Tuning an antibody Fv against the toxin HigB-2

The target is HigB-2 from Pirellulaceae, possibly a single domain of the protein: MDGDELLYFVYLDEFQDDWKSIYSDDSDELSLWALEMLIMSDPEGPPIVAGTGGLRKVRFAIAESDQGKSGGVRVCYAYFAEYHIILMMMAYPKNRKDNLSANDKAGIKKYLAITEKWLEQKSRRKPRG

The starting binder is an Fv with heavy and light variable domains: VH: QVQLQESGPGLVKPSETLSLTCAVSGYSISSFGDWGWIRQPPGKGLEWIGSIDVLGITYYNPSLKSRVTISVDTSKNQFSLKLSSVTAADTAVYYCAGMYLGLRGVFNWGQGTLVTVSS VL: QSVLTQPPSVSAAPGQKVTISCSGSSSFVGLRGVSWYQQLPGTAPKRLIYDSSKRASGIPDRFSGSKSGTSATLGITGLQTGDEADYYCGTSGRFNRWVFGGGTKLEIK

The two are predicted to dock like this:
């Protein structure tokens, strides 16, 4: 795999806050790196959550500082394959029930559609140096 | 070719806001890539200040986060830095930069501009 | 916290080889892809190596890079007096934060 196939991770403020709430020590950087490697290995592996227009959910085990915590963490992301972008949207511990409402899913769908249109518009404006 | 050029005052008084603009030519800042700022105090190493990504999300050095704002003006093909409440410790050469966070690093540097904080 | 450690200086004679190391302060921090920069006196830095081992455009093959574990290495062979400069490693940290090593002064004696 060459450098042109590498994915670019973008982190919403909500995801950053979520991750810091789950991890509060030095190993949070190691855990984030491990999560990124997991997603990069198969970004389309997790199925799209119905009604969201592109949200994917992956299960991630909490790394070394959490003493083998059972169930791990759920991470929600979107993958914009044409742009090689992974958008990290939220994370939460497995033991917290995740109940995305129809309104939540519709809002996510609008957000991802707008984001993709924004990316398409930006890519059309490449100057030559 | 892609060129980055810093502009702004070279002298700033303590407690005021340092304000710099980076003009980009030969490439649209609305395209792919991140745009950011790096500084170097005289005789010292490089310090990343922050960057703004393709989605408009900003990332800042935690040590500076409370004082830093990076923004983009796509109509002028420029991005900017504001650093509030400056002290003599903020005296440095300031570089604007094109970068590709992840594995590609900082692929393009401005020429650098010295900003001195002095009363 | 996530500090990249470089030796403060190295020296060698013209024609010789040097290596410059770059180590992360904790596992995996600083190893998502390491880049190397040359800063000649009075100038902006220039990228030499990216993605740990790929040479930037126009960089001669006597500059090389490698990564193993939490450590990366810049190699320079056939040293010339014009190689006297400061050398920095860089990599991304968490949340697209960027970090640089402290720099290594290369002296040609």
């Amino acid at each position: 795999m060459d450098g042109d196939e590498l994915l670019y991770f973008v982190y919403l403020d909500e995801f950053q806050d979520d991750w810091k709430s789950i991890y509060s020590d030095d190993s949070d950087e190691l855990s984030l790196w491990a999560l990124e490697m997991l997603i990069m290995s198969d970004p389309e592996g997790p199925p799209i959550v119905a009604g969201t227009g592109g949200l994917r959910k992956v299960r991630f085990a909490i790394a070394e500082s959490d003493q083998g915590k059972s169930g791990g963490v759920r991470v929600c992301y979107a993958y914009f394959a044409e742009y090689h972008i992974i958008l990290m949207m939220m994370a939460y511990p497995k033991n917290r029930k995740d109940n995305l409402s129809a309104n939540d899913k519709a809002g996510i769908k609008k957000y991802l559609a707008i984001t993709e249109k924004w990316l398409e518009q930006k890519s059309r404006r490449k100057p030559r140096g | 070719q892609v060129q980055l050029q810093e502009s702004g005052p070279g002298l700033v008084k303590p407690s005021e806001t340092l304000s710099l603009t980076c003009a980009v030519s030969g490439y649209s800042i609305s395209s792919f890539g991140d745009w950011g700022w790096i500084r170097q105090p005289p005789g010292k190493g490089l310090e990343w200040i922050g960057s703004i990504d393709v989605l408009g999300i900003t990332y800042y050095n935690p040590s500076l986060k409370s004082r830093v704002t990076i923004s983009v003006d796509t109509s002028k093909n420029q991005f900017s830095l504001k650093l509030s409440s400056v002290t003599a410790a903020d005296t440095a050469v300031y570089y604007c930069a094109g970068m590709y966070l992840g594995l590609r690093g900082v692929f393009n540097w401005g020429q650098g501009t010295l900003v001195t904080v002095s009363s | 916290q996530s500090v990249l450690t470089q030796p403060p200086s190295v020296s060698a004679a013209p024609g010789q080889k040097v290596t410059i190391s770059c180590s992360g302060s904790s596992s995996f921090v600083g190893l998502r892809g390491v880049s190397w920069y040359q800063q000649l006196p009075g100038t902006a830095p220039k990228r030499l190596i990216y993605d740990s081992s790929k040479r930037a455009s126009g960089i001669p093959d006597r500059f090389s890079g490698s990564k193993s574990g939490t450590s990366a290495t810049l190699g320079i062979t056939g040293l010339q007096t014009g190689d006297e400069a400061d050398y920095y490693c860089g990599t991304s940290g968490r949340f697209n934060r960027w970090v640089f090593g402290g720099g290594t002064k290369l002296e040609i004696k």

The site centers on a target strand running from Tyr8 to Tyr11. The light chain faces helices carrying Phe15, Trp19, Leu30 and Trp33, with several acidic residues nearby. The heavy chain covers the strand and reaches a C-terminal helix bearing Thr115, Leu119 and Lys122, which ends in a basic tail.

Residues are numbered sequentially along each chain, not by an antibody scheme, and binder residues are marked heavy or light. Each variant is compared with the template, the best design up to that point. All structures and binding effects here are computed, not measured in a laboratory.

1. Light Phe95Ser is predicted to be harmful. In the template, this CDR-L3 phenylalanine nestles among the target's Tyr11, Phe15, Gln16, Trp19 and Leu32. With serine, the model cannot place the binder reliably. A small polar side chain probably leaves too much of this largely aromatic pocket empty.

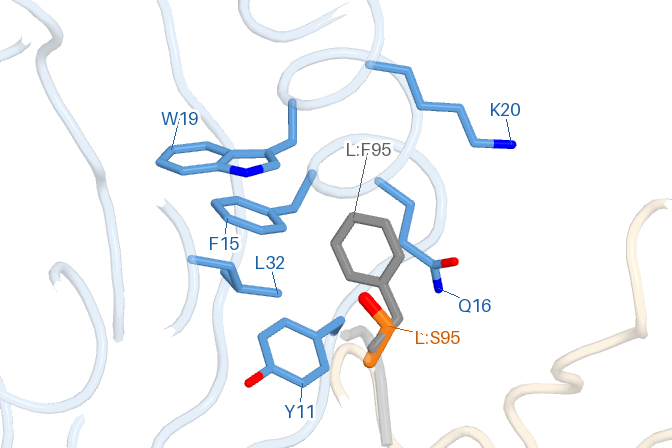
Light Phe95Ser beside target Tyr11, Phe15, Gln16, Trp19, Lys20 and Leu32, with the old side chain in gray, the new one in orange and target residues in blue. Here and below, any dashes link polar atoms that lie close in one sampled model; some don't hold up in repeat predictions, and the text doesn't count them.

2. With light Asn96Ile, predicted affinity falls. The asparagine hydrogen-bonds to the backbone of target Phe9 and rests against Tyr11. Isoleucine is similar in size, but its side chain cannot make that bond, a plausible reason why the variant's binding pose is uncertain.

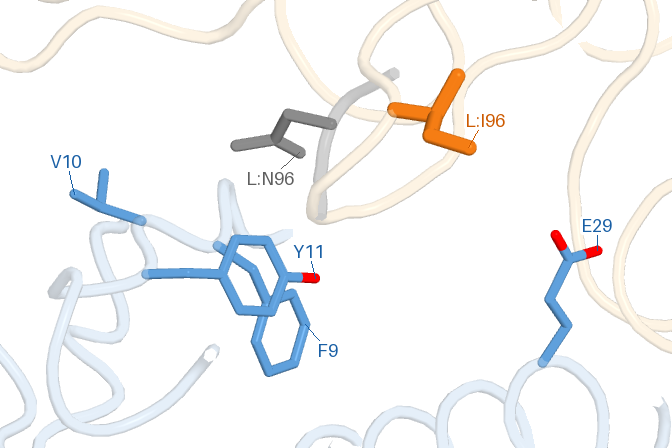
Light Asn96Ile near target Phe9, Val10, Tyr11 and Glu29, with the variant laid onto the template's pose.

3. Heavy Tyr27Arg is predicted to be harmless, though it brings no gain. The CDR-H1 tyrosine leans on Pro127 in the target's tail, while arginine finds no lasting partner. That ring contact seems to contribute little, and the template stays.

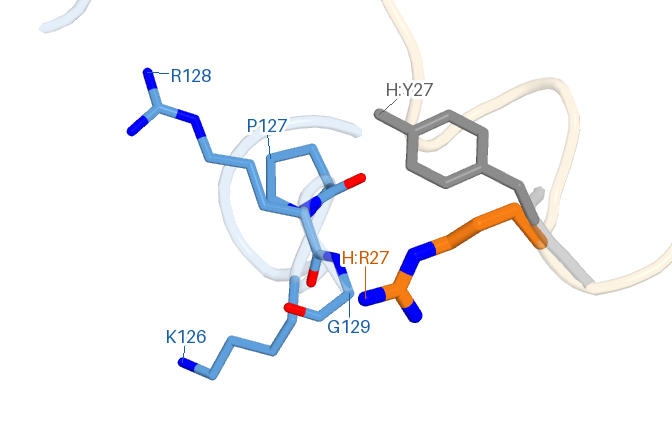
Heavy Tyr27Arg near target Lys126, Pro127, Arg128 and Gly129, with the old binder laid onto the new pose.

4. Light Asp51Tyr leaves predicted affinity about level. In CDR-L2, the aspartate only grazes target Gly3, and the tyrosine settles against it. Elsewhere, heavy Leu101 replaces heavy Tyr100 against target Tyr8, while heavy Phe32 loses target Ser123 and heavy Leu103 loses target Leu6. The contacts are reshuffled without evident profit, and the mutation is not kept.

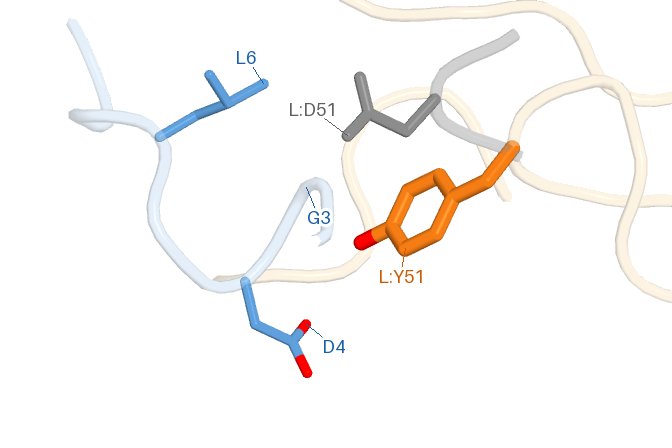
Light Asp51Tyr beside target Gly3, Asp4 and Leu6.

5. Heavy Tyr27Asn/light Phe95Tyr is expected to make little difference to affinity. Heavy Asn27 gives up target Pro127, as arginine did. Light Tyr95 no longer reaches target Trp19 but holds on to Tyr11, Phe15, Gln16 and Leu32. Set beside the serine result, this suggests that the pocket wants a ring and can tolerate an added hydroxyl, although the tyrosine is not tested alone. The template is unchanged.

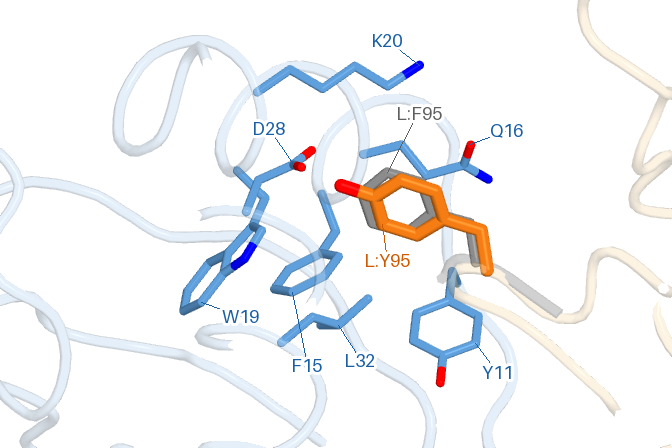
Light Phe95Tyr among target Tyr11, Phe15, Gln16, Trp19, Lys20, Asp28 and Leu32.

6. For heavy Leu55Arg, predicted affinity falls sharply. This CDR-H2 leucine sits between the target's strand and its C-terminal helix, touching Val10, Thr115 and Leu119. No dependable pose emerges with arginine. The likely trouble is a long, charged side chain forced into a greasy patch, with target Lys122 close by.

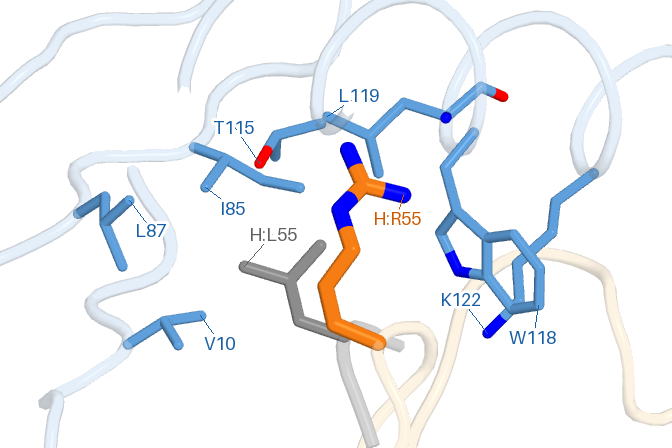
Heavy Leu55Arg near target Val10, Ile85, Leu87, Thr115, Trp118, Leu119 and Lys122, with the variant laid onto the template's pose.

7. Heavy Ser31Tyr/light Phe95Gly is expected to reduce affinity greatly. Heavy Ser31 hydrogen-bonds to the backbone of target Arg125 in the template, and light Phe95 fills the aromatic pocket. The variant has no trustworthy pose. Removing the ring fits the earlier loss with serine, but the bulky tyrosine may also hurt, and the two effects cannot be separated.

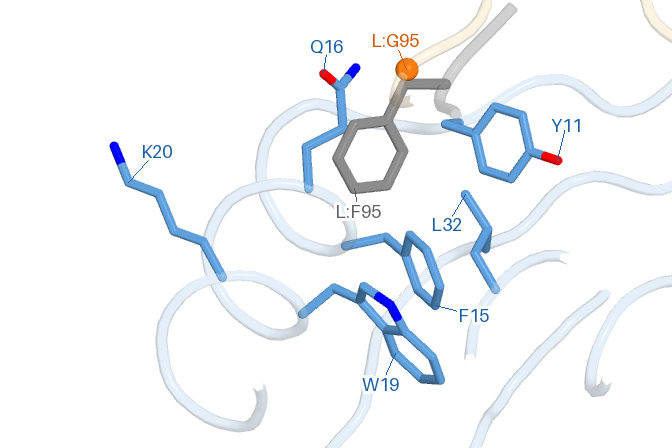
Light Phe95Gly beside target Tyr11, Phe15, Gln16, Trp19, Lys20 and Leu32.

8. Heavy Ile57Val is predicted to be helpful and becomes the new template. Isoleucine touches target Val10, Tyr11 and Leu12, whereas valine, one carbon smaller, keeps only Val10. Nearby, heavy Asp53 gains a contact with target Tyr8, while heavy Phe32 slips off target Ser123. The trimmed side chain may let CDR-H2 sit more comfortably on the strand, but the contacts alone do not explain the gain.

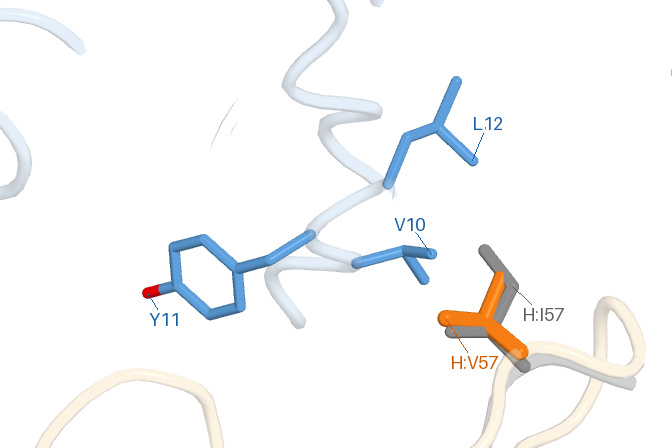
Heavy Ile57Val beside target Val10, Tyr11 and Leu12.

9. Heavy Val54Pro is expected to reduce affinity. In the current template, the valine lies against target Lys122. Proline touches target Tyr8 instead and makes a backbone hydrogen bond to Lys122, so the contacts offer no clear cause. Its rigid ring may constrain CDR-H2 unfavorably, and valine stays.

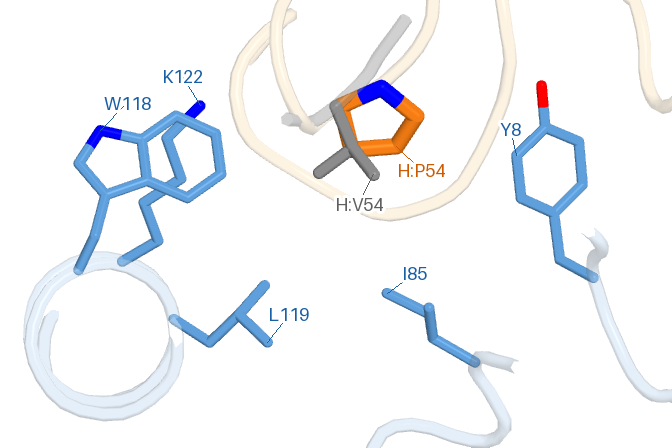
Heavy Val54Pro near target Tyr8, Ile85, Trp118, Leu119 and Lys122.

10. Predicted affinity hardly moves with heavy Gly102Ser. This CDR-H3 glycine has no consistent contact with the target, and serine merely brushes Tyr8. There seems to be room for a small side chain but little for it to do, so the mutation is dropped.

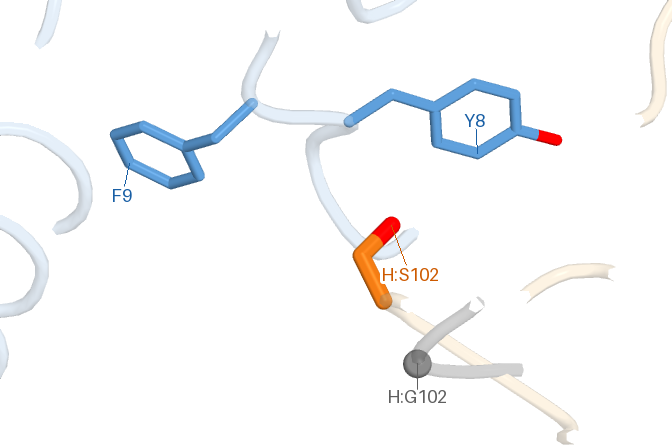
Heavy Gly102Ser near target Tyr8 and Phe9.

11. With heavy Tyr100Asp, predicted affinity rises, and the variant takes over as template. By now the tyrosine has no regular target partner, and neither does the aspartate, but the whole pose shifts. Light Ser27 meets target Leu30, and light Arg94 forms a backbone hydrogen bond with target Glu29. Light Arg97 leaves the like charge of target Lys20, while heavy Leu103 loses target Leu6. The benefit therefore looks indirect, perhaps coming from a better seating of the light chain.

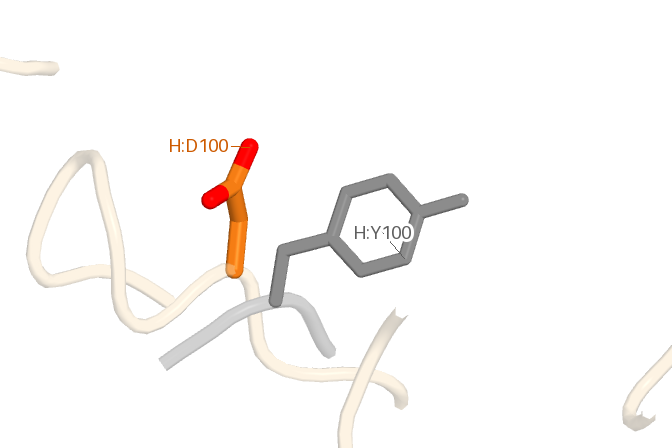
Heavy Tyr100Asp, with no target residue close enough to be drawn.

12. Light Leu31Lys is predicted to be harmful and is not carried forward. The CDR-L1 leucine rests on target Trp33, and lysine touches both Trp33 and Leu30. Reaching further is no guarantee of a better fit: both partners are hydrophobic, and bringing a charge against them probably costs more than the added contact returns.

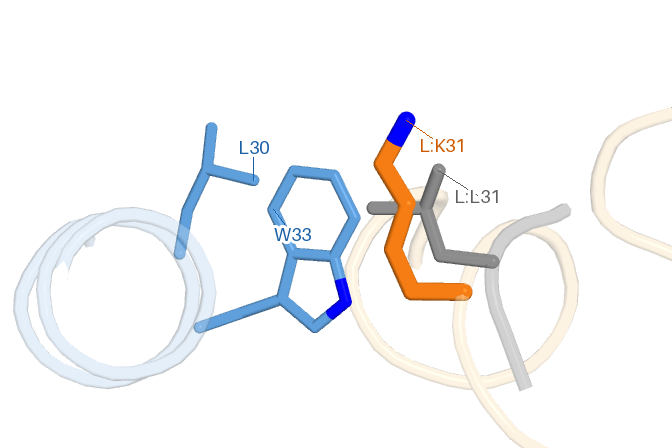
Light Leu31Lys beside target Leu30 and Trp33.

13. Heavy Ser30Asp/Gly33Asp is expected to enhance affinity and gives the next template. Heavy Ser30 simply touches target Lys122, whereas aspartate forms salt bridges with Lys122 and Arg125, plus a backbone hydrogen bond to Arg125. Heavy Asp33 pairs with target Arg128, where glycine had no stable contact. Between them, heavy Phe32 gains contacts with target Leu119, Lys122 and Ser123, though light Ser27 loses target Leu30. An acidic CDR-H1 appears to suit this basic stretch, but neither mutation can be credited alone.

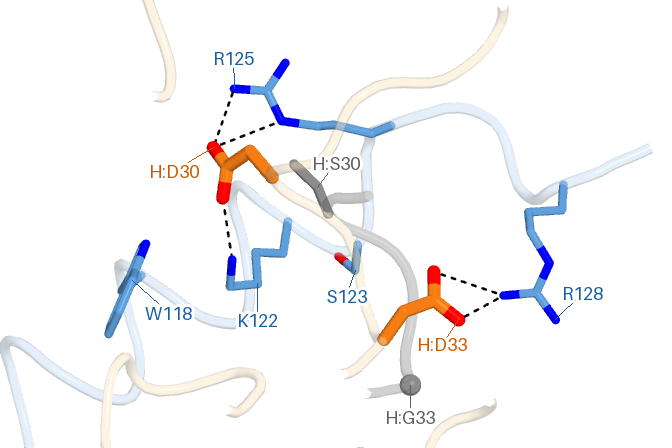
Heavy Ser30Asp/Gly33Asp near target Trp118, Lys122, Ser123, Arg125 and Arg128.

14. Heavy Phe107Glu is predicted to be roughly neutral, so the template stands. The phenylalanine lies against target Arg128. Glutamate might seem a natural partner for that arginine, yet it makes no persistent contact. Heavy Val2 also loses Arg128, light Lys54 loses its salt bridge to target Asp4, and light Arg97 again approaches target Lys20. Another acid may add little because heavy Asp33 and, in this template, heavy Asp100 already pair with Arg128.

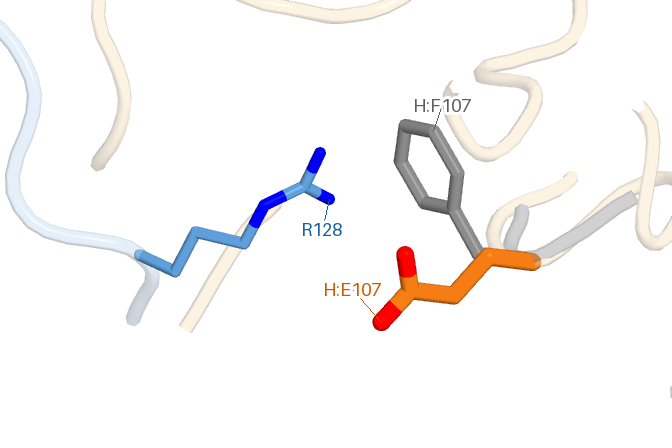
Heavy Phe107Glu beside target Arg128.

The best design overall is variant 13, which carries heavy Ser30Asp/Gly33Asp/Ile57Val/Tyr100Asp and the original light chain. It is predicted to bind far better than the start, with a confidently modelled interface.

Its sequence is: VH: QVQLQESGPGLVKPSETLSLTCAVSGYSIDSFDDWGWIRQPPGKGLEWIGSIDVLGVTYYNPSLKSRVTISVDTSKNQFSLKLSSVTAADTAVYYCAGMDLGLRGVFNWGQGTLVTVSS VL: QSVLTQPPSVSAAPGQKVTISCSGSSSFVGLRGVSWYQQLPGTAPKRLIYDSSKRASGIPDRFSGSKSGTSATLGITGLQTGDEADYYCGTSGRFNRWVFGGGTKLEIK

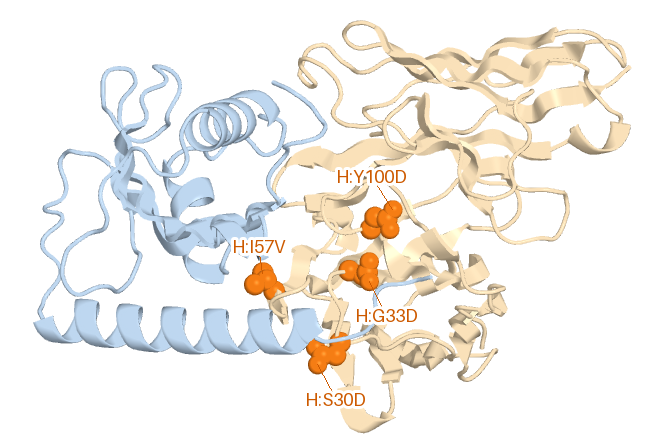
The whole final complex, with the target in pale blue, the binder in pale orange and the side chains that differ from the start as orange spheres.

So what does HigB-2 want from a binder? The predictions favor an aromatic ring at light 95 for the pocket around target Tyr11, Phe15 and Leu32, and an asparagine at light 96 to hydrogen-bond with the backbone of target Phe9. They favor leucine at heavy 55 against target Val10, Thr115 and Leu119, flanked by valines at heavy 54 and 57, and leucine at light 31. Aspartates at heavy 30 and 33, tested as a pair, complement target Lys122, Arg125 and Arg128. Aspartate is also preferred at heavy 100, where it joins Arg128 in the final model.

The same predictions argue against shrinking light 95, replacing the polar side chain at light 96 with a hydrophobic one, putting proline at heavy 54, or bringing positive charge to the hydrophobic contacts at heavy 55 and light 31. Heavy 27, 102 and 107 and light 51 accept the substitutions tried, with no predicted gain.